Student: The target is an F5/8 type C domain-containing protein from Bacteroidota.

Target sequence: MKRGLVFYSSFLFLLIGCSDFEPFKGEKITQFAASVIAFSSQWTATAWSAQRALGPNNVSAGAGSHENAWSSLTADGQREFLVLGFAEPQTVKKIEIYENVFPGAIDTVYLRNSVTSKWITVYSKPAQANLGEAGRVFSIHLIETPYKANAIRLAINSPAVKDWNEIDAVAITGQK

Starting minibinder: DKRLELLDKQIKTTEELLVIARFAADFGAIKTLHKILYKANREKFIVKVENGEATEADEAFFELELSPFILIMSYLAKNH

This is the structural model for those sequences.
């Protein structure tokens, strides 16, 4: 019976004499980025500006290039970056990056711990030069972070993918 | 200030034309429009300075425009 209690009563049971661990059960939320913290370049201060990566995705899948997404000033002239803030700190178990055209240039993703302000790498893989033109939702699945994040940094190897890589929206899913 | 209003309209129109030029892959137009955009932003800052209206934010914005202008002109010269 003790093992049955410990077993699982999922989140009701206690480990006797060790630690009383109960899985966290907060409210699951999804936030889209709400502010621009920094960027390496943008096409203009309006069309394809860094501000266009904020809020919910607003470029249709399959629409291709659209001035309502962010793009760098040059298509493949340098490495680029985008740093965006979220309105409310939360844990993160999923990141969704809406790349509306020429996806695959993002090679590193960081989250900022809202308490310590330290940047933590949560994705690091070589850019994928062979994904073609069609947009995607680039999903990064994490073991839920043991910290609340308030910002995201995207490092982008634009030279590795020809043509403008465009980002329509960035969302995180986790718990407040 | 009427000069600032006209410059704002020129900047807006130039950015709208940059949308068209980008979709058309017209790199000659992109080059010309970026020159026009930089000159208009520079003139806007100069007018604000002359009027005693320039802020630290205006100065920061103008400095930010020089770097991308150099970047795009260099890129276009090398690749187009």
């Amino acid at each position: 019976m003790k093992r049955g209690l410990v077993f699982y009563s999922s989140f009701l049971f206690l480990l006797i004499g060790c630690s009383d661990f109960e899985p966290f059960k907060g409210e699951k939320i999804t936030q889209f980025a709400a502010s621009v913290i920094a960027f390496s370049s943008q096409w203009t201060a309006t069309a394809w500006s860094a501000q266009r990566a904020l809020g919910p995705n607003n470029v249709s899948a399959g629409a291709g290039s659209h001035e309502n997404a962010w793009s760098s000033l040059t298509a493949d002239g340098q490495r680029e970056f985008l740093v965006l803030g979220f309105a409310e700190p939360q844990t993160v178990k999923k990141i969704e990056i809406y790349e509306n055209v020429f996806p695959g240039a993002i090679d590193t993703v960081y989250l900022r711990n809202s308490v310590t302000s330290k940047w933590i790498t949560v994705y690091s893989k070589p850019a994928q030069a062979n994904l073609g033109e069609a947009g995607r939702v680039f999903s990064i699945h994490l073991i839920e972070t043991p910290y609340k994040a308030n910002a995201i940094r995207l490092a982008i190897n634009s030279p590795a993918v020809k043509d403008w890589n465009e980002i329509d929206a960035v969302a995180i899913t986790g718990q407040k | 200030d009427k000069r600032l209003e006209l410059l704002d309209k020129q900047i807006k129109t130039t950015e709208e034309l940059l949308v068209i030029a980008r979709f058309a892959a017209d790199f000659g137009a992109i080059k010309t429009l970026h020159k026009i955009l930089y000159k208009a932003n520079r003139e806007k800052f100069i007018v604000k300075v002359e009027n005693g209206e320039a802020t630290e934010a205006d100065e920061a914005f103008f400095e930010l425009e020089l770097s991308p202008f150099i970047l795009i002109m260099s890129y276009l010269a090398k690749n187009h």

Tutor: All structures and outcomes here come from comparing computed models of the interface, not from measurements.

Student: What does A25R do in the binder's loop?

Tutor: It ranks far higher and becomes the parent sequence. Alanine has no stable contact with the target, whereas the long, positive arginine forms a salt bridge with target D163. Binder L18 also settles against target W43. The new charge pair probably drives the gain.

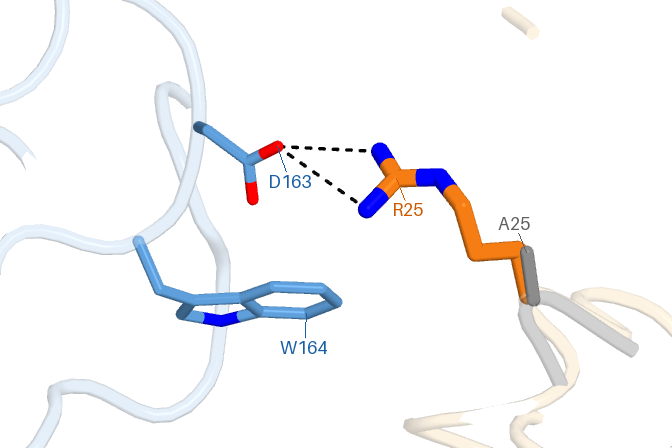
A25R near target D163 and W164, with the old side chain gray, the new one orange and target residues blue. Only one of the repeated predictions is pictured each time, with dashes for its possible hydrogen bonds; the text goes by what most predictions agree on, which may be fewer bonds.

Student: What about F69I, in helix 3?

Tutor: The ranking is essentially unchanged, so the parent sequence stays. Phenylalanine rests against target L73, and the smaller isoleucine loses that contact, which appears dispensable.

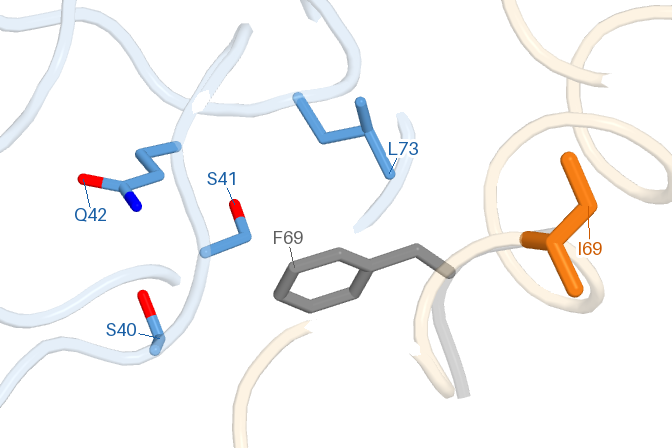
F69I beside target S40, S41, Q42 and L73.

Student: How does R22I fare in helix 1?

Tutor: It ranks far lower and is dropped. Arginine lies against target W43, W48 and W164, hydrogen-bonds to S71 and forms a salt bridge with E166. Short, nonpolar isoleucine can supply neither polar interaction. That may explain the fall, but the variant cannot be placed reliably on the target, so its contacts are unknown.

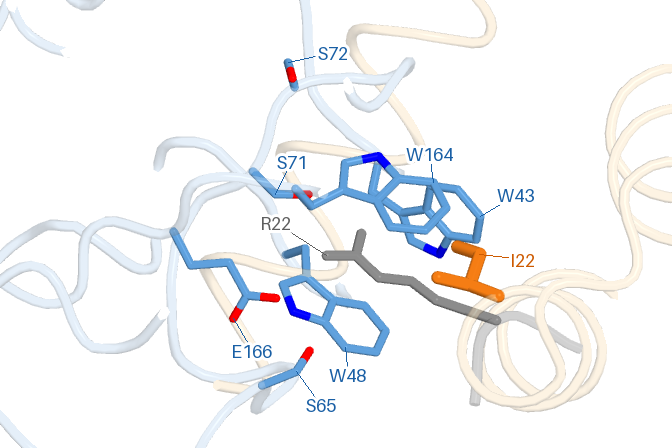
R22I overlaid on the parent's pose, with target W43, W48, S71, W164 and E166.

Student: And L66K, in helix 3?

Tutor: It ranks about level and is not kept. Neither leucine nor lysine engages the target consistently, so the added charge seems to have no partner there.

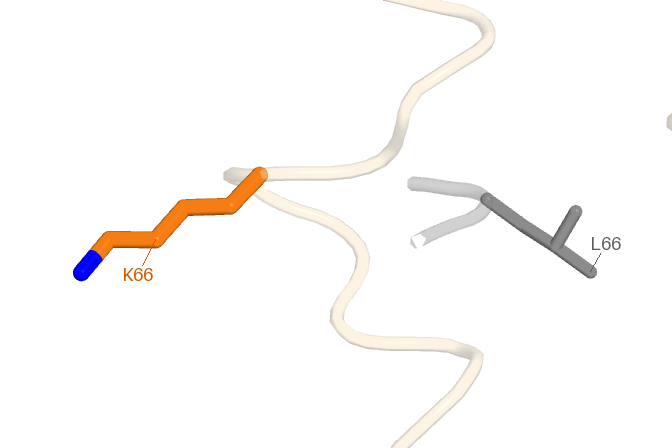
L66K, with the old binder overlaid on the new pose and no target residue close enough to draw.

Student: What happens with L18Y, in helix 1?

Tutor: The design ranks far lower, so leucine stays. Leucine sits against target W43, while the tyrosine variant has no dependable placement. Perhaps the larger, rigid ring and its hydroxyl cannot fit beside that tryptophan.

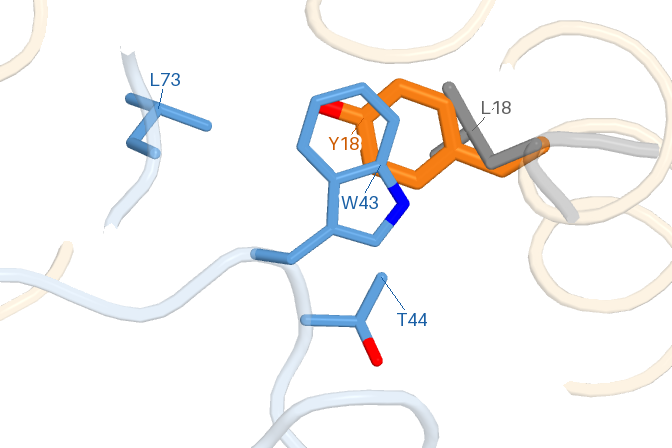
L18Y near target W43, T44 and L73.

Student: This round pairs R22N in helix 1 with M73F in helix 3. What is the result?

Tutor: The pair ranks far lower and is discarded. How this variant would sit on the target is uncertain. Asparagine is polar but short and neutral, so it cannot reproduce arginine's salt bridge with target E166. Binder M73 has no lasting target contact to lose, which makes R22N the likelier cause, though the round does not separate them.

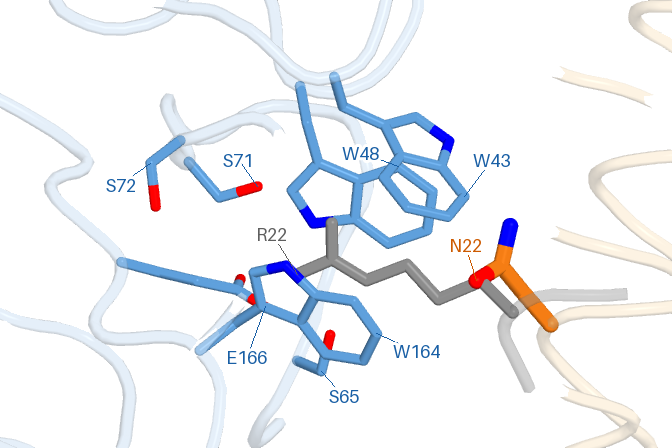
R22N superimposed on the parent's pose, among target W43, W48, S71, W164 and E166.

Student: What about H34F in helix 2 with L71Q in helix 3?

Tutor: Together they rank higher, and both enter the parent sequence. Phenylalanine touches target W43 and L73 just as histidine does, but its less polar ring may suit those hydrophobic neighbors better. Binder L71 has no persistent contact at this stage, while glutamine lies against target L73 and hydrogen-bonds to target Q78. Either substitution, or both, could account for the improvement.

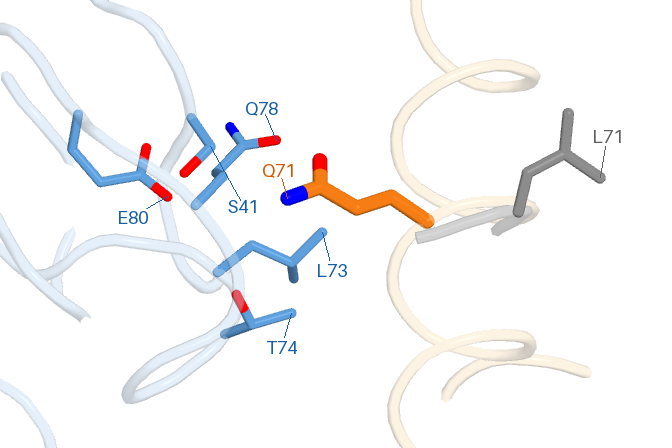
L71Q with target L73, T74, Q78 and E80.

Student: How does I72Y do, in helix 3?

Tutor: It ranks lower, and isoleucine is retained. Isoleucine contacts target L73, and tyrosine extends to W43 and T74 as well. Binder F34 gains contact with target T44, and binder F61 with target A45. However, binder Q71 loses both its packing against target L73 and its hydrogen bond to Q78. The bulky ring may displace a neighbor whose interactions are worth more than the new ones.

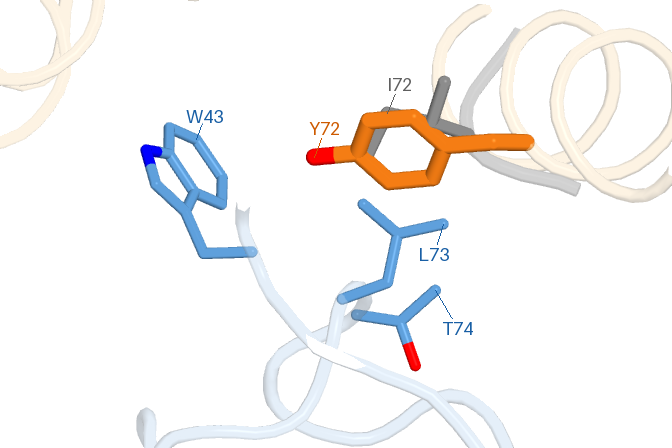
I72Y beside target W43, L73 and T74.

Student: And V19R, in helix 1?

Tutor: This ranks lower too, so valine stays. Both side chains lie against target W48 and E67. Arginine adds a salt bridge with that glutamate, and binder R25 gains contact with target W164. These contacts do not explain the decline.

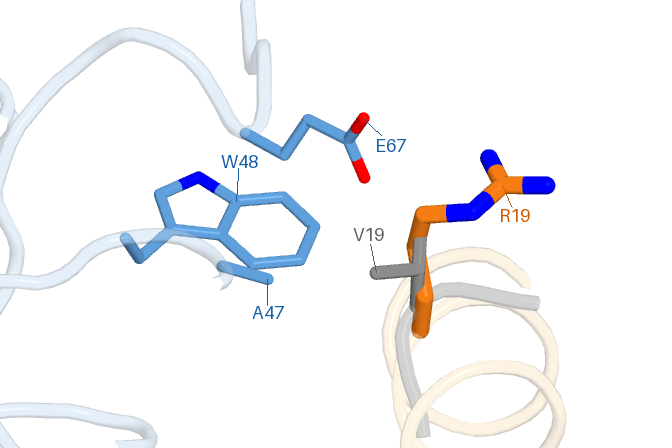
V19R near target A47, W48 and E67.

Student: What does P68Q do in helix 3?

Tutor: It ranks higher and joins the parent sequence. Proline only grazes target L73. Glutamine fits against target S41, Q42 and L73 and hydrogen-bonds to the backbone of Q42. Along the same helix, binder F61 meets target A45 and binder L64 meets target F39. The amide plausibly suits this polar loop, and replacing proline, which lacks a backbone hydrogen-bond donor, may also help the helix sit better.

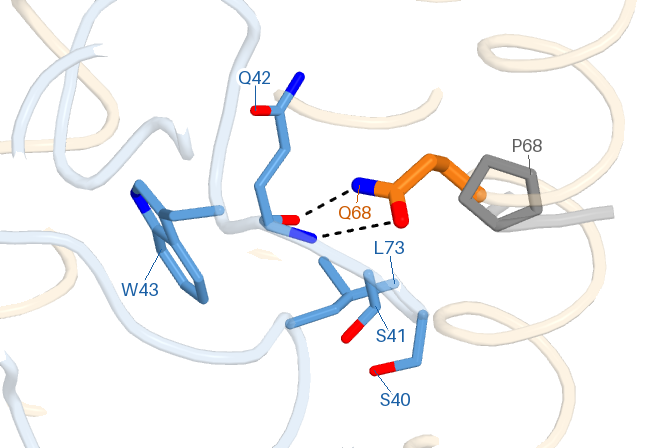
P68Q with target S41, Q42, W43 and L73.

Student: How about R22K, back in helix 1?

Tutor: The ranking holds about steady, and the parent sequence keeps arginine. Lysine preserves the contacts with target W43, W48 and W164 and the salt bridge with E166, but lacks the hydrogen bond to S71. Binder R25 also picks up target W164. This suggests that a long, positive side chain matters more than that hydrogen bond, perhaps partly because cations interact favorably with tryptophan rings.

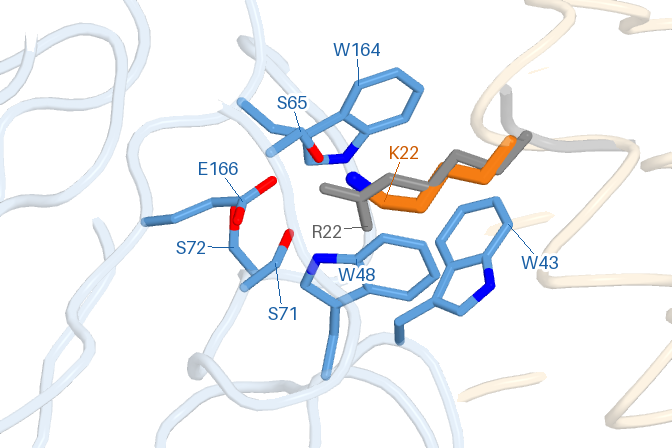
R22K among target W43, W48, S71, W164 and E166.

Student: What comes of R25K in the loop together with L64F in helix 3?

Tutor: They rank about the same as the parent sequence, and neither is adopted. Lysine maintains the salt bridge with target D163, and phenylalanine meets target F39 as leucine does, although binder Q68 stops packing against target Q42. Each substitution seems to preserve the chemistry its position needs.

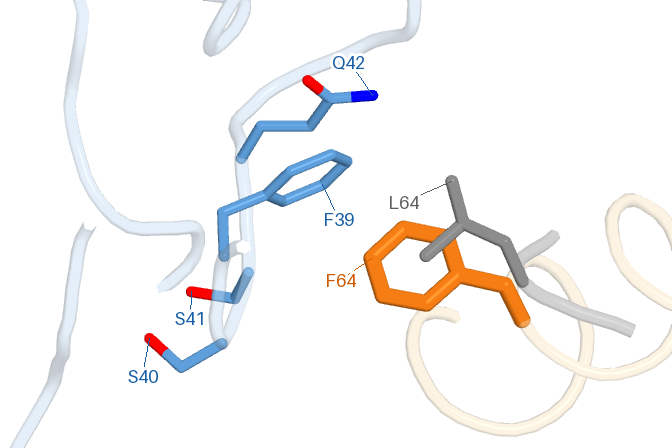
L64F beside target F39, S40, S41 and Q42.

Student: And R22W, in helix 1?

Tutor: It ranks far lower and is set aside. Tryptophan still contacts target W43, W48 and W164, and it hydrogen-bonds to S65, but the links to S71 and E166 disappear. Elsewhere, binder R25 loses its salt bridge with target D163, while binder Y75 loses a hydrogen bond to target D76 and gains contact with W164. Aromatic packing apparently cannot replace the charge, and the bulk may disturb other contacts.

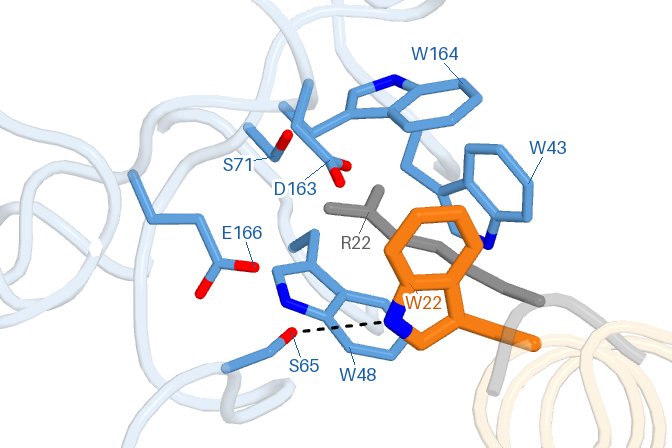
R22W with target W43, W48, S65, D163, W164 and E166.

Student: What about F23S, next door in helix 1?

Tutor: There is little change in rank, and phenylalanine stays. Its ring lies against target W48 and S65, whereas serine only brushes W48. The ring therefore seems to contribute little despite being at the interface.

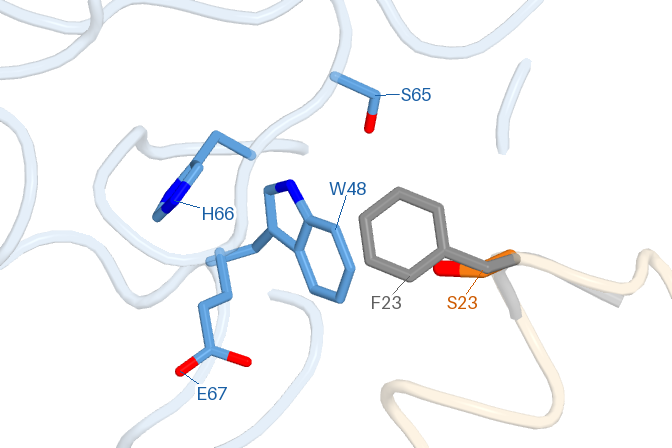
F23S near target W48, S65, H66 and E67.

Student: How does the round with R22L in helix 1 and F34W in helix 2 turn out?

Tutor: That design ranks far lower, so neither is carried forward. Leucine keeps the contacts with target W43, W48 and W164 but loses the polar links to S71 and E166. Binder W34 touches target L73 but, unlike phenylalanine, misses W43. Binder E15 also stops packing against target T44, while binder R25 gains target W164. Loss of charge would fit the other results at position 22, though F34W may share the blame.

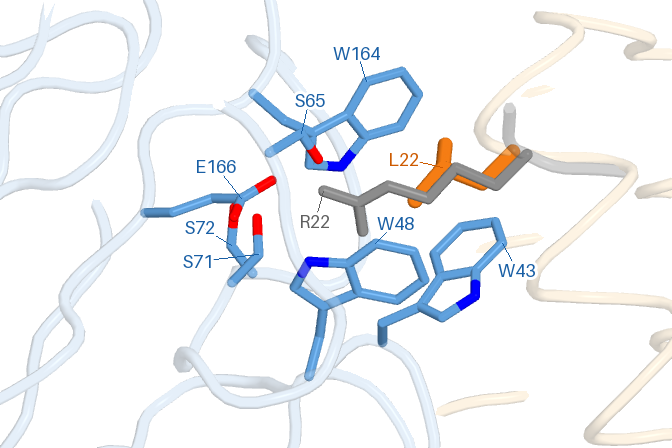
R22L amid target W43, W48, S71, W164 and E166.

Student: What do E15D and V19T do together in helix 1?

Tutor: They roughly tie with the parent sequence, which is retained. Glutamate lies against target T44 and T46 and hydrogen-bonds to T46. The shorter aspartate hydrogen-bonds to both but packs only against T44. Threonine, similar in shape to valine, keeps the contact with target W48 and loses E67. These small differences may be unimportant or may offset each other.

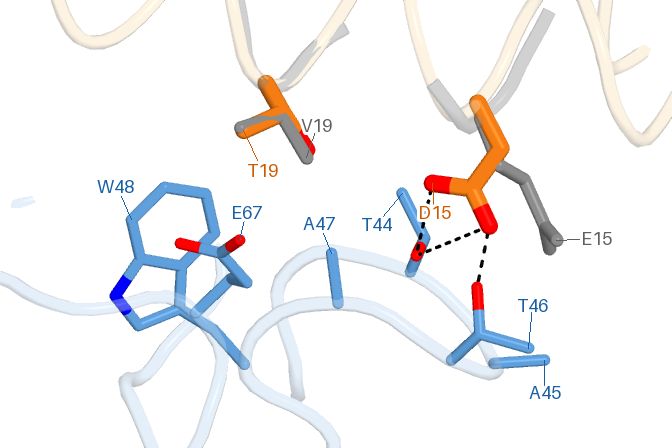
E15D and V19T with target T44, T46, W48 and E67.

Student: And F23R, in the same helix?

Tutor: It ranks about level and is not taken up. Arginine trades the ring's contacts with target W48 and S65 for a salt bridge with E67. As at binder position 19, pairing with this glutamate brings no net gain.

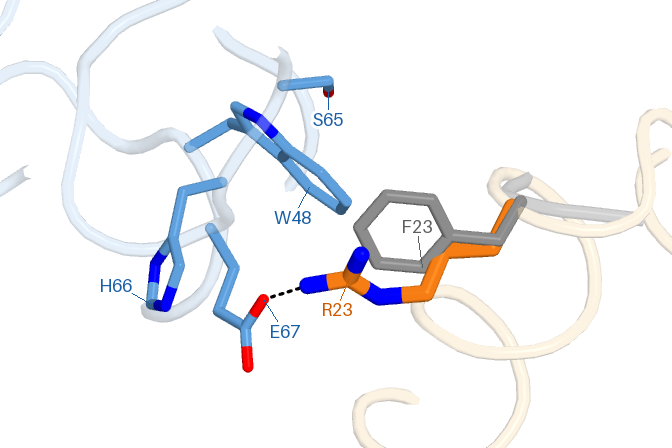
F23R beside target W48, S65, H66 and E67.

Student: Which design ranks highest overall?

Tutor: The one carrying A25R, H34F, P68Q and L71Q. It ranks far higher than the starting design, and its interface is predicted with confidence.

Final sequence: DKRLELLDKQIKTTEELLVIARFARDFGAIKTLFKILYKANREKFIVKVENGEATEADEAFFELELSQFIQIMSYLAKNH

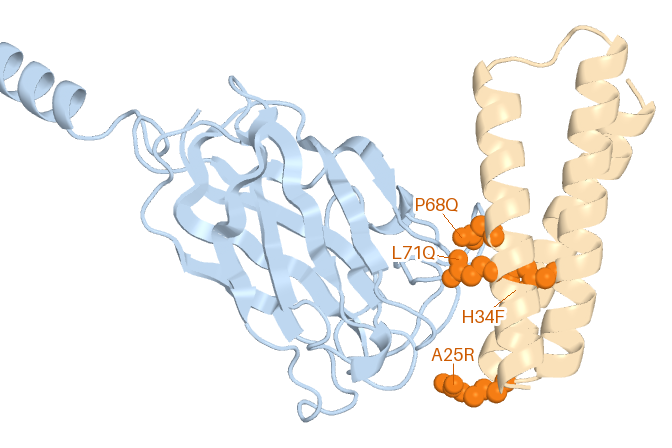
The final complex, with the target pale blue, the binder pale orange and side chains that differ from the start as orange spheres.

Student: What does this target want from a binder?

Tutor: The predictions favor a long, positive side chain at binder position 22, lying among target W43, W48 and W164 and pairing with E166, and another at position 25 to reach target D163. Arginine suits both, and lysine appears acceptable, though at 25 it is seen only alongside another substitution.

Around those charges, they favor hydrophobic packing: binder L18, I30 and F34 against target W43, binder V19 against target W48, and binder F34 and I72 against target L73. In helix 3, they favor glutamine at 68 to hydrogen-bond with the backbone of target Q42, and possibly at 71 to reach target Q78, although that gain cannot be separated from H34F. Binder positions 23, 66 and 69 tolerate the substitutions tried.

They disfavor uncharged residues at binder position 22, tyrosine at 18 or 72, and arginine at 19. Extra contacts, even a salt bridge with target E67, do not by themselves improve predicted binding.